# Mutating a nanobody against the nucleoid-associated protein BWX81_00619

Target, nucleoid-associated protein BWX81_00619 from Spirochaetota: MDLSNIFDMLKNPQALKMQAEEMQRKINAIRATGQAGGGMVKITLSGNMELLECLISPELSDIKDIPLLQDLIRAAHHDAAEKIKEAIQKEFAGSLGEFSTGIPFGNFPGNFKGTEV

Starting nanobody, numbered sequentially along the chain: EVQLVESGGGLVQPGGSLRLSCAASGRTSGIIAAAWFRQAPGQEREFVAGIILGNGETLYADSVRGRFTNSRDNSKNTLYLQMNSLRAEDTAVYYCAALAFEYFAGGGRFYLSVYWGQGTLVTVSS

In silico complex, binder last:
Amino acid sequence: MDLSNIFDMLKNPQALKMQAEEMQRKINAIRATGQAGGGMVKITLSGNMELLECLISPELSDIKDIPLLQDLIRAAHHDAAEKIKEAIQKEFAGSLGEFSTGIPFGNFPGNFKGTEV
Amino acid sequence: EVQLVESGGGLVQPGGSLRLSCAASGRTSGIIAAAWFRQAPGQEREFVAGIILGNGETLYADSVRGRFTNSRDNSKNTLYLQMNSLRAEDTAVYYCAALAFEYFAGGGRFYLSVYWGQGTLVTVSS
């Protein structure tokens, strides 16, 4: 989306709706897989943060240390979430122009602190 | 739930200057772009000047380029329009608009919303 299109949208509710729907579709289609333990745990998230897969290596089938498995799951989820945030930021740069670059997931739109506007 | 309040309008002679202010309040953290529009009697509202808040890029209508300057005060959530070399055809009600990006993580949804101020009248007349 270029600069002139952004300001044109301010007068056009239909254009706003279409852009929002397109962005939502792109975000929903994003997938990212995080891992931990050298790949022993893999978690796949969607762009709307839905857990799509949690894969645990058979090498862990005999593990007795449940807290370790729990730590690996949390780490894999964190890795996937960070990759999702990066993918969403890249998508925003493509759809909303350069002004959306660098907005981290989870803080959007709350990363715009009052000091800049 | 962003509120925008314009001020600074008034009567000025041709060639004069005015500075308009647009103060934003409420949930302003989602504002990604802001702009000035104007509407003369019997005319459609037209774009005047805009700014992208993340990178500072500006765009001006051809009719005001070189005479009007958009700026902002980040500490006050305020957008300014400096209007110089005013002409009779600049007479209009000037509106501030903001484009806000709102994301609701619990529902996985986001919205683009536009907020408008009530306007401030600028009259350029001898």
């Amino acid at each position: 989306m270029d600069l002139s299109n952004i300001f044109d949208m301010l007068k056009n509710p239909q254009a706003l709706k279409m852009q929002a729907e397109e962005m939502q579709r792109k975000i929903n289609a994003i997938r990212a897989t995080g891992q931990a333990g050298g790949g022993m745990v893999k978690i796949t998230l969607s762009g709307n943060m839905e857990l799509l897969e949690c894969l645990i290596s058979p090498e862990l089938s005999d593990i007795k240390d449940i807290p370790l498995l729990q730590d690996l799951i949390r780490a894999a989820h964190h890795d996937a979430a960070e990759k999702i945030k990066e993918a969403i930021q890249k998508e925003f740069a493509g759809s909303l122009g350069e002004f959306s670059t660098g907005i981290p997931f989870g803080n959007f739109p709350g990363n715009f602190k009052g000091t800049e506007v | 739930e962003v509120q925008l309040v314009e001020s600074g309008g008034g009567l000025v002679q041709p060639g004069g200057s005015l500075r308009l202010s647009c103060a934003a309040s409420g949930r302003t953290s989602g504002i990604i772009a802001a702009a000035w529009f104007r509407q003369a009697p019997g005319q459609e509202r037209e774009f005047v000047a805009g700014i992208i808040l993340g990178n500072g890029e500006t765009l001006y209508a051809d009719s005001v380029r070189g005479r009007f300057t958009n700026s902002r005060d980040n500490s006050k959530n305020t957008l300014y329009l400096q209007m110089n070399s005013l002409r009779a055809e600049d007479t209009a009600v000037y509106y501030c608009a903001a484009l806000a990006f709102e994301y609701f993580a619990g529902g996985g949804r986001f919205y683009l919303s536009v907020y408008w101020g009530q306007g401030t009248l600028v009259t350029v007349s001898s």

Every structure and binding outcome here was predicted by computer, and none was measured.

1. N55H changed a CDR2 asparagine whose contacts were unknown, because the starting design, the current lead, could not be placed reliably on the target. The variant scored level with it and was not kept. H55 rested against target G97, a contact that brought no evident gain.

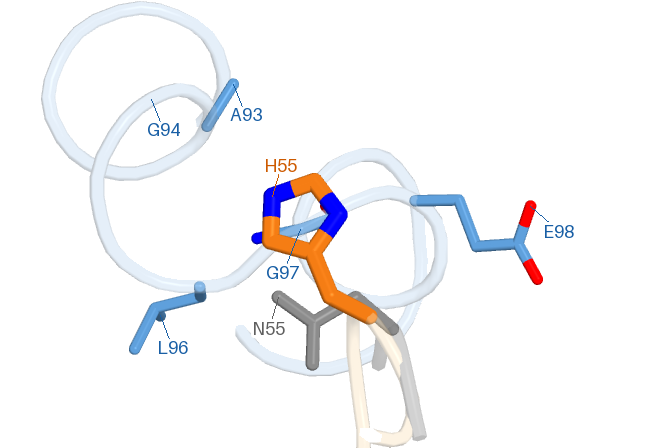
N55H near target L96, G97 and E98, with the old binder overlaid on the new pose, the old side chain gray, the new one orange and target residues blue. Dashes in these pictures mark polar contacts in a single prediction; the text follows the consensus of the predictions, so the two can differ.

2. E57Q removed a negative charge from CDR2, at a residue with no established partner. The modelled interface held about steady, so E57 stayed. Q57 lay against target L3, but swapping the acid for a neutral amide was apparently too little to matter here.

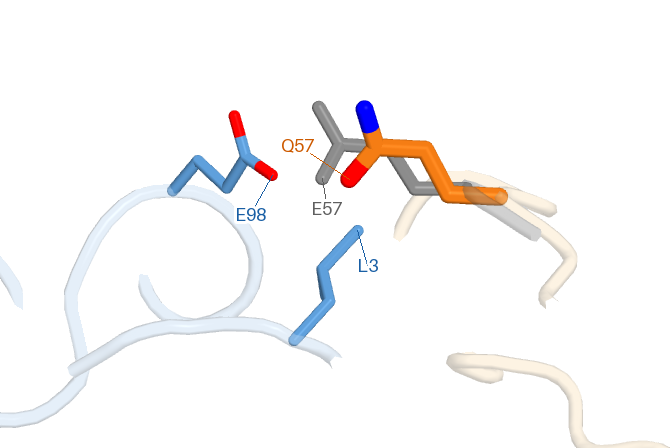
E57Q beside target L3 and E98.

3. V114W put a large aromatic ring in place of a CDR3 valine whose contacts were undefined. The variant scored below the current lead and was dropped. Tryptophan may have been too bulky, though there was no dependable pose to confirm that.

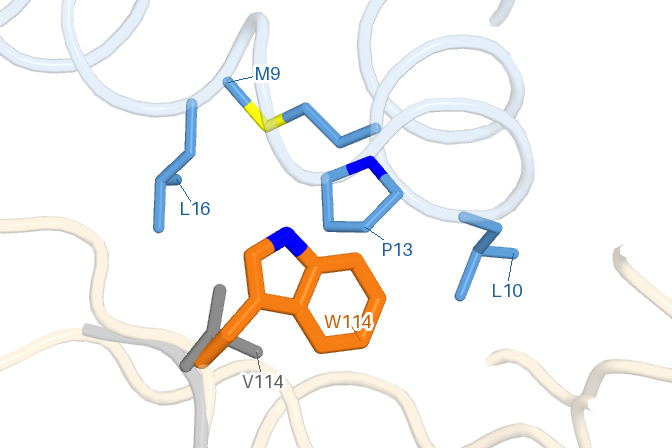
V114W near target M9, L10, P13 and L16, with the old binder overlaid on the new pose.

4. R109H replaced a CDR3 arginine, also without known contacts, with a shorter, mostly neutral side chain. The result was essentially a tie, and the current lead stood. H109 only grazed target Q24, suggesting a peripheral position.

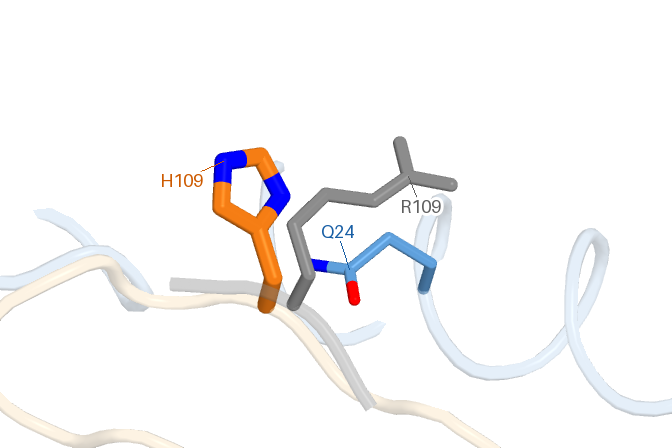
R109H beside target Q24.

5. L59M exchanged a CDR2 leucine of uncertain surroundings for the more flexible methionine. It made no appreciable difference and was not carried forward. The binding geometry remained unsettled, but two hydrophobic side chains of similar size could plausibly do the same job.

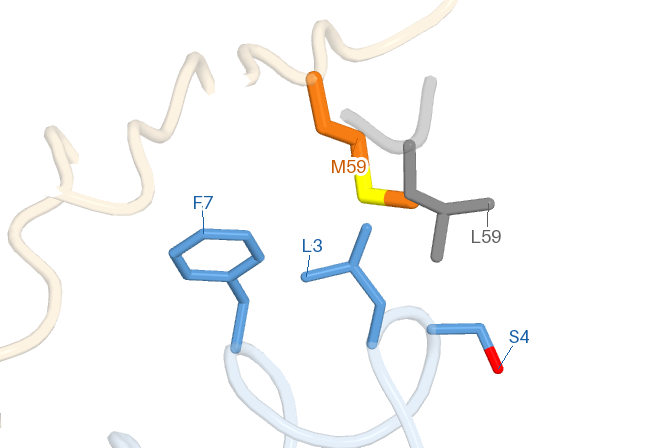
L59M near target L3, S4 and F7.

6. A34M+L112R enlarged a CDR1 alanine and put a positive charge in place of a CDR3 leucine, neither with assignable contacts. The modelled interface deteriorated, and both mutations were discarded. Added bulk or added charge could have been responsible, and the uncertain pose did not distinguish them.

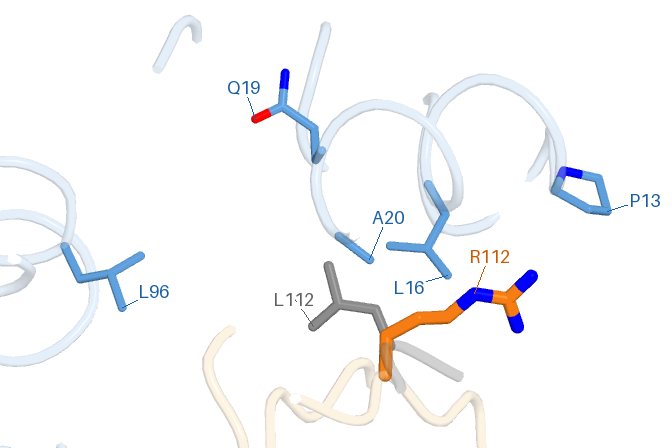
L112R among target P13, L16, Q19, A20 and L96.

7. L99F made a leucine at the base of CDR3 aromatic; its original partners were unresolved. This variant fell below the current lead, so L99 was retained. F99 could not be located reliably against the target, but the result hinted that shape mattered here as well as hydrophobicity.

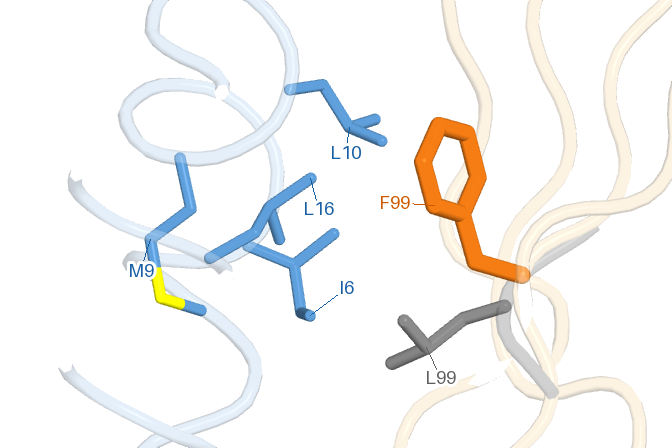
L99F near target I6, M9, L10 and L16.

8. S29P+L99Y introduced proline into CDR1 and tyrosine at that same CDR3 position, again with no earlier contacts to go on. The pair scored below the current lead and was set aside. No trustworthy pose emerged. A poorly tolerated ring would agree with L99F, although proline's backbone restriction may also have contributed.

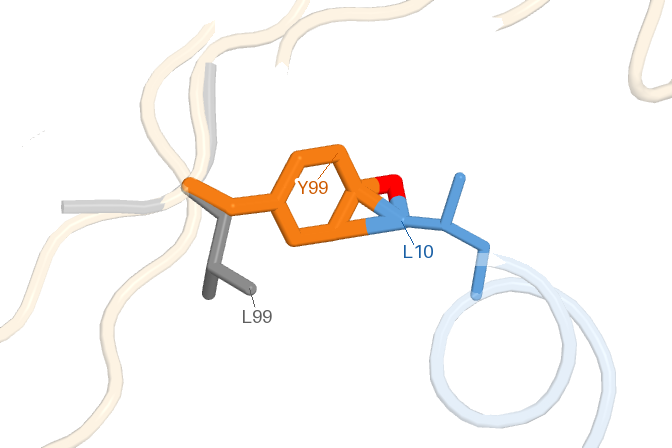
L99Y beside target L10, with the old binder overlaid on the new pose.

9. G50H+L99P gave a CDR2 glycine a side chain and constrained the CDR3 backbone, at two sites with undetermined contacts. The modelled interface deteriorated, leaving the current lead in place. With the pose still uncertain, crowding by H50 and loss of the leucine side chain were only possible explanations.

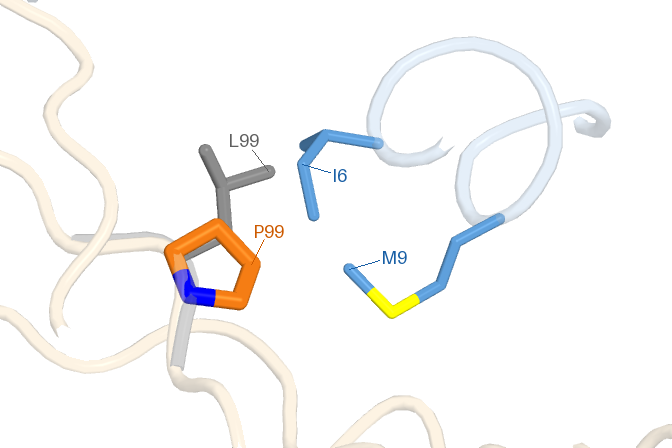
L99P near target I6 and M9, with the old binder overlaid on the new pose.

10. L112R appeared alone this time, replacing the CDR3 leucine whose partners were still unknown. It scored below the current lead and was rejected. Although no reliable contacts emerged, this showed that arginine was unfavorable even without A34M, perhaps because the position needed a nonpolar side chain.

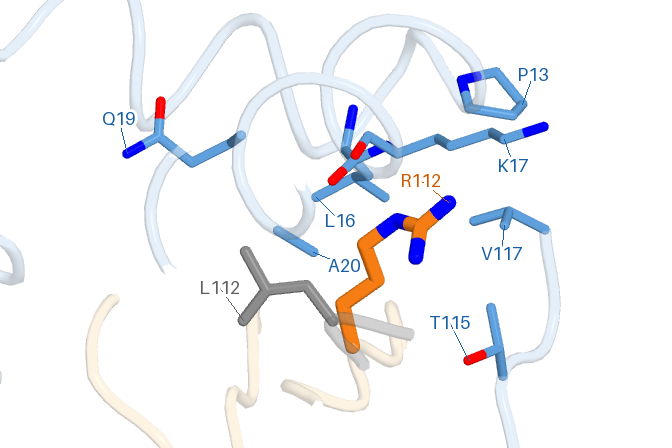
L112R near target P13, L16, K17, Q19 and A20.

11. G30S added a small polar side chain to a CDR1 glycine with no defined contacts. The modelled interface improved greatly, and this variant became the current lead. S30 made no consistent contact with the target, so direct interactions did not explain the gain. Serine allows fewer backbone conformations than glycine and may have steadied the loop.

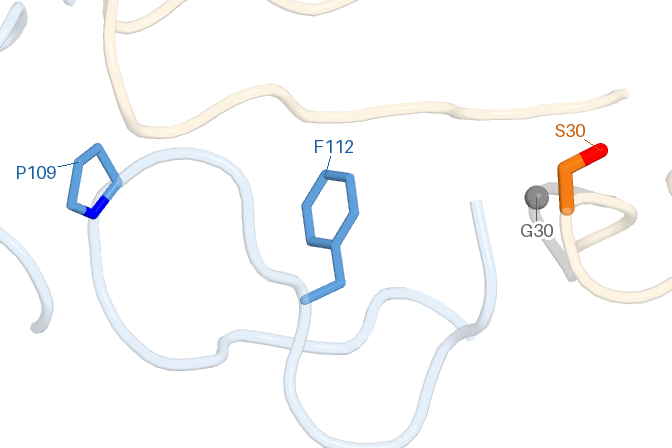
G30S with target P109 and F112.

12. E57R+R109Q, made on the G30S background, reversed a charge in CDR2 and removed one in CDR3. Binder E57 had sat close to the likewise negative target E98, while R109 had just brushed target Q24. The variant scored above the current lead and replaced it. R57 formed a salt bridge with target E98 and leaned on target L3. Q109 still only skimmed target Q24, and binder F110 lost its backbone hydrogen bond to that residue. Turning repulsion into attraction was the likeliest benefit, given that merely neutralizing E57 had changed little. However, that test used an earlier background, and these two mutations were not separated.

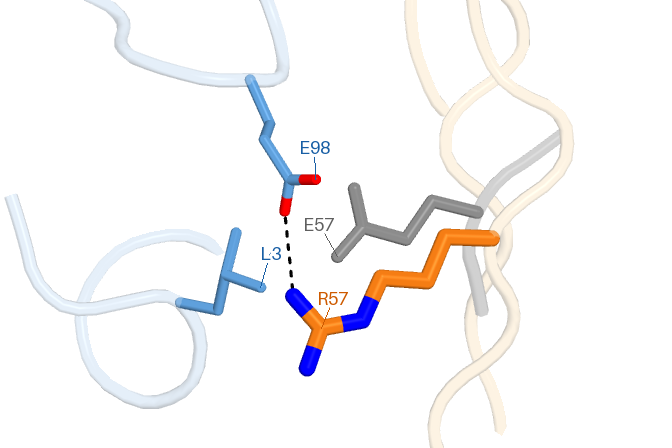
E57R beside target L3 and E98.

13. F101A+F104D removed two aromatic rings from CDR3. F101 had nestled against target F92, L96 and I103, whereas F104 had no persistent target partner. The modelled interface improved, and both mutations joined the current lead. A101 kept only the contact with target I103, and D104 hydrogen-bonded to target N107. New packing appeared between binder R57, E102 and Y103 and target E98, P104 and I27, respectively. Meanwhile, binder I32 lost its packing against target G102, as did binder F110 against target Q24. Alanine may have let the loop settle differently while aspartate put an idle position to use, but neither could be credited alone.

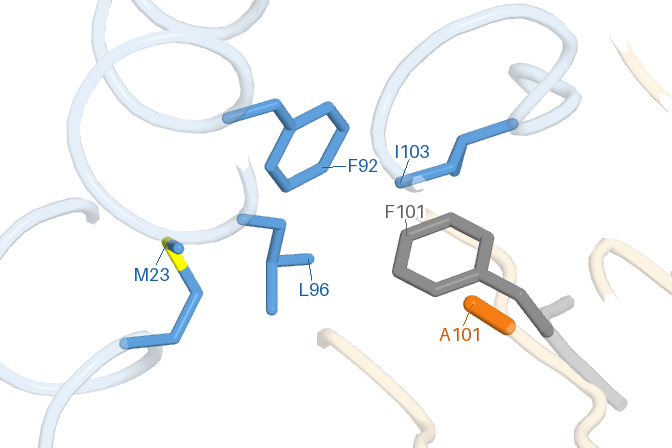
F101A among target M23, F92, L96 and I103.

14. S30E+Y103F added an acid to CDR1 and removed a hydroxyl from CDR3. S30 now made glancing contact with target P104. Y103 lay among target I27, I88, F92, F105 and F108, hydrogen-bonded to the backbone of target G47, and paired its own backbone with target P104 and G106. The variant scored below the current lead and was not adopted. F103 preserved the packing and backbone pairing and also reached target M49, but the G47 bond was gone. E30 remained marginal beside target P104. Elsewhere, binder I52 gained contact with target F7, and binder W116 lost contact with target L10. The missing hydrogen bond was a plausible cause, although glutamate might also have disturbed CDR1.

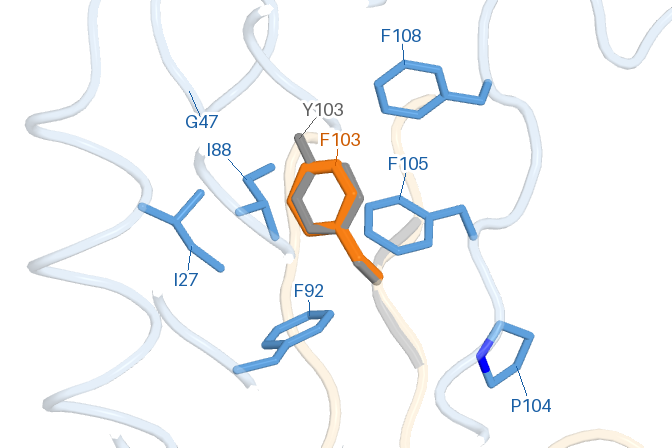
Y103F among target I27, G47, I88, F92, P104, F105 and F108.

15. L99S+D104K made one CDR3 residue small and polar and reversed the charge of another. L99 had rested against target I6 and L10, and D104 had hydrogen-bonded to target N107. The modelled interface deteriorated sharply, so neither mutation was kept. The nanobody could no longer be positioned reliably. Losing leucine's hydrophobic fit would agree with the other replacements at position 99, but lysine may have added to the damage.

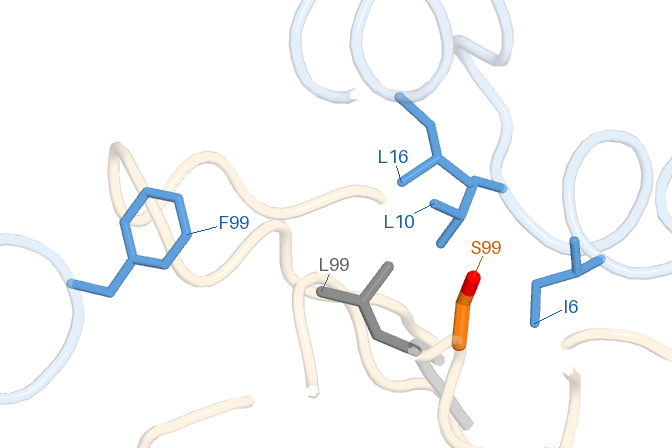
L99S near target I6, L10, L16 and F99.

The best design overall was variant 13, carrying G30S+E57R+F101A+F104D+R109Q. It scored far above the starting nanobody, and its interface was predicted with confidence.

Final sequence: EVQLVESGGGLVQPGGSLRLSCAASGRTSSIIAAAWFRQAPGQEREFVAGIILGNGRTLYADSVRGRFTNSRDNSKNTLYLQMNSLRAEDTAVYYCAALAAEYDAGGGQFYLSVYWGQGTLVTVSS

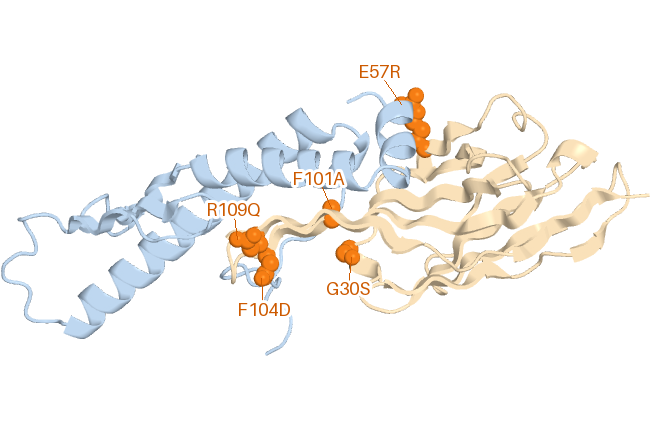
The final complex, with the target pale blue, the binder pale orange and side chains that differ from the start shown as orange spheres.

For this target, the predictions favored broad hydrophobic coverage of the helices. Binder A35, F47 and L59 met target F7, while binder F37, L99, V114 and W116 gathered around target L10, so the framework worked alongside the loops. Binder I32, A33 and I52 covered target F99, binder L112 lay against target L16 and Q19, and the ring of binder F110 contacted target A20, M23, I27 and F92. Many of these positions were never varied, so their roles were read from the model alone.

The predictions also favored well-placed polar groups. Tyrosine at binder position 103 combined aromatic packing with a hydrogen bond to target G47, and its backbone, with that of binder A105, paired with the target loop. Binder N55 and a positive R57 complemented target E98. A small A101 together with a hydrogen-bonding D104 suited CDR3, and serine was preferred at binder position 30, probably for its effect on loop shape.

The changes to avoid, by these predictions, were phenylalanine at binder position 99, arginine at 112 and tryptophan at 114. Every other replacement of L99 was also disfavored, as were the loss of the Y103 hydroxyl and lysine at 104, though each of those came with a second mutation.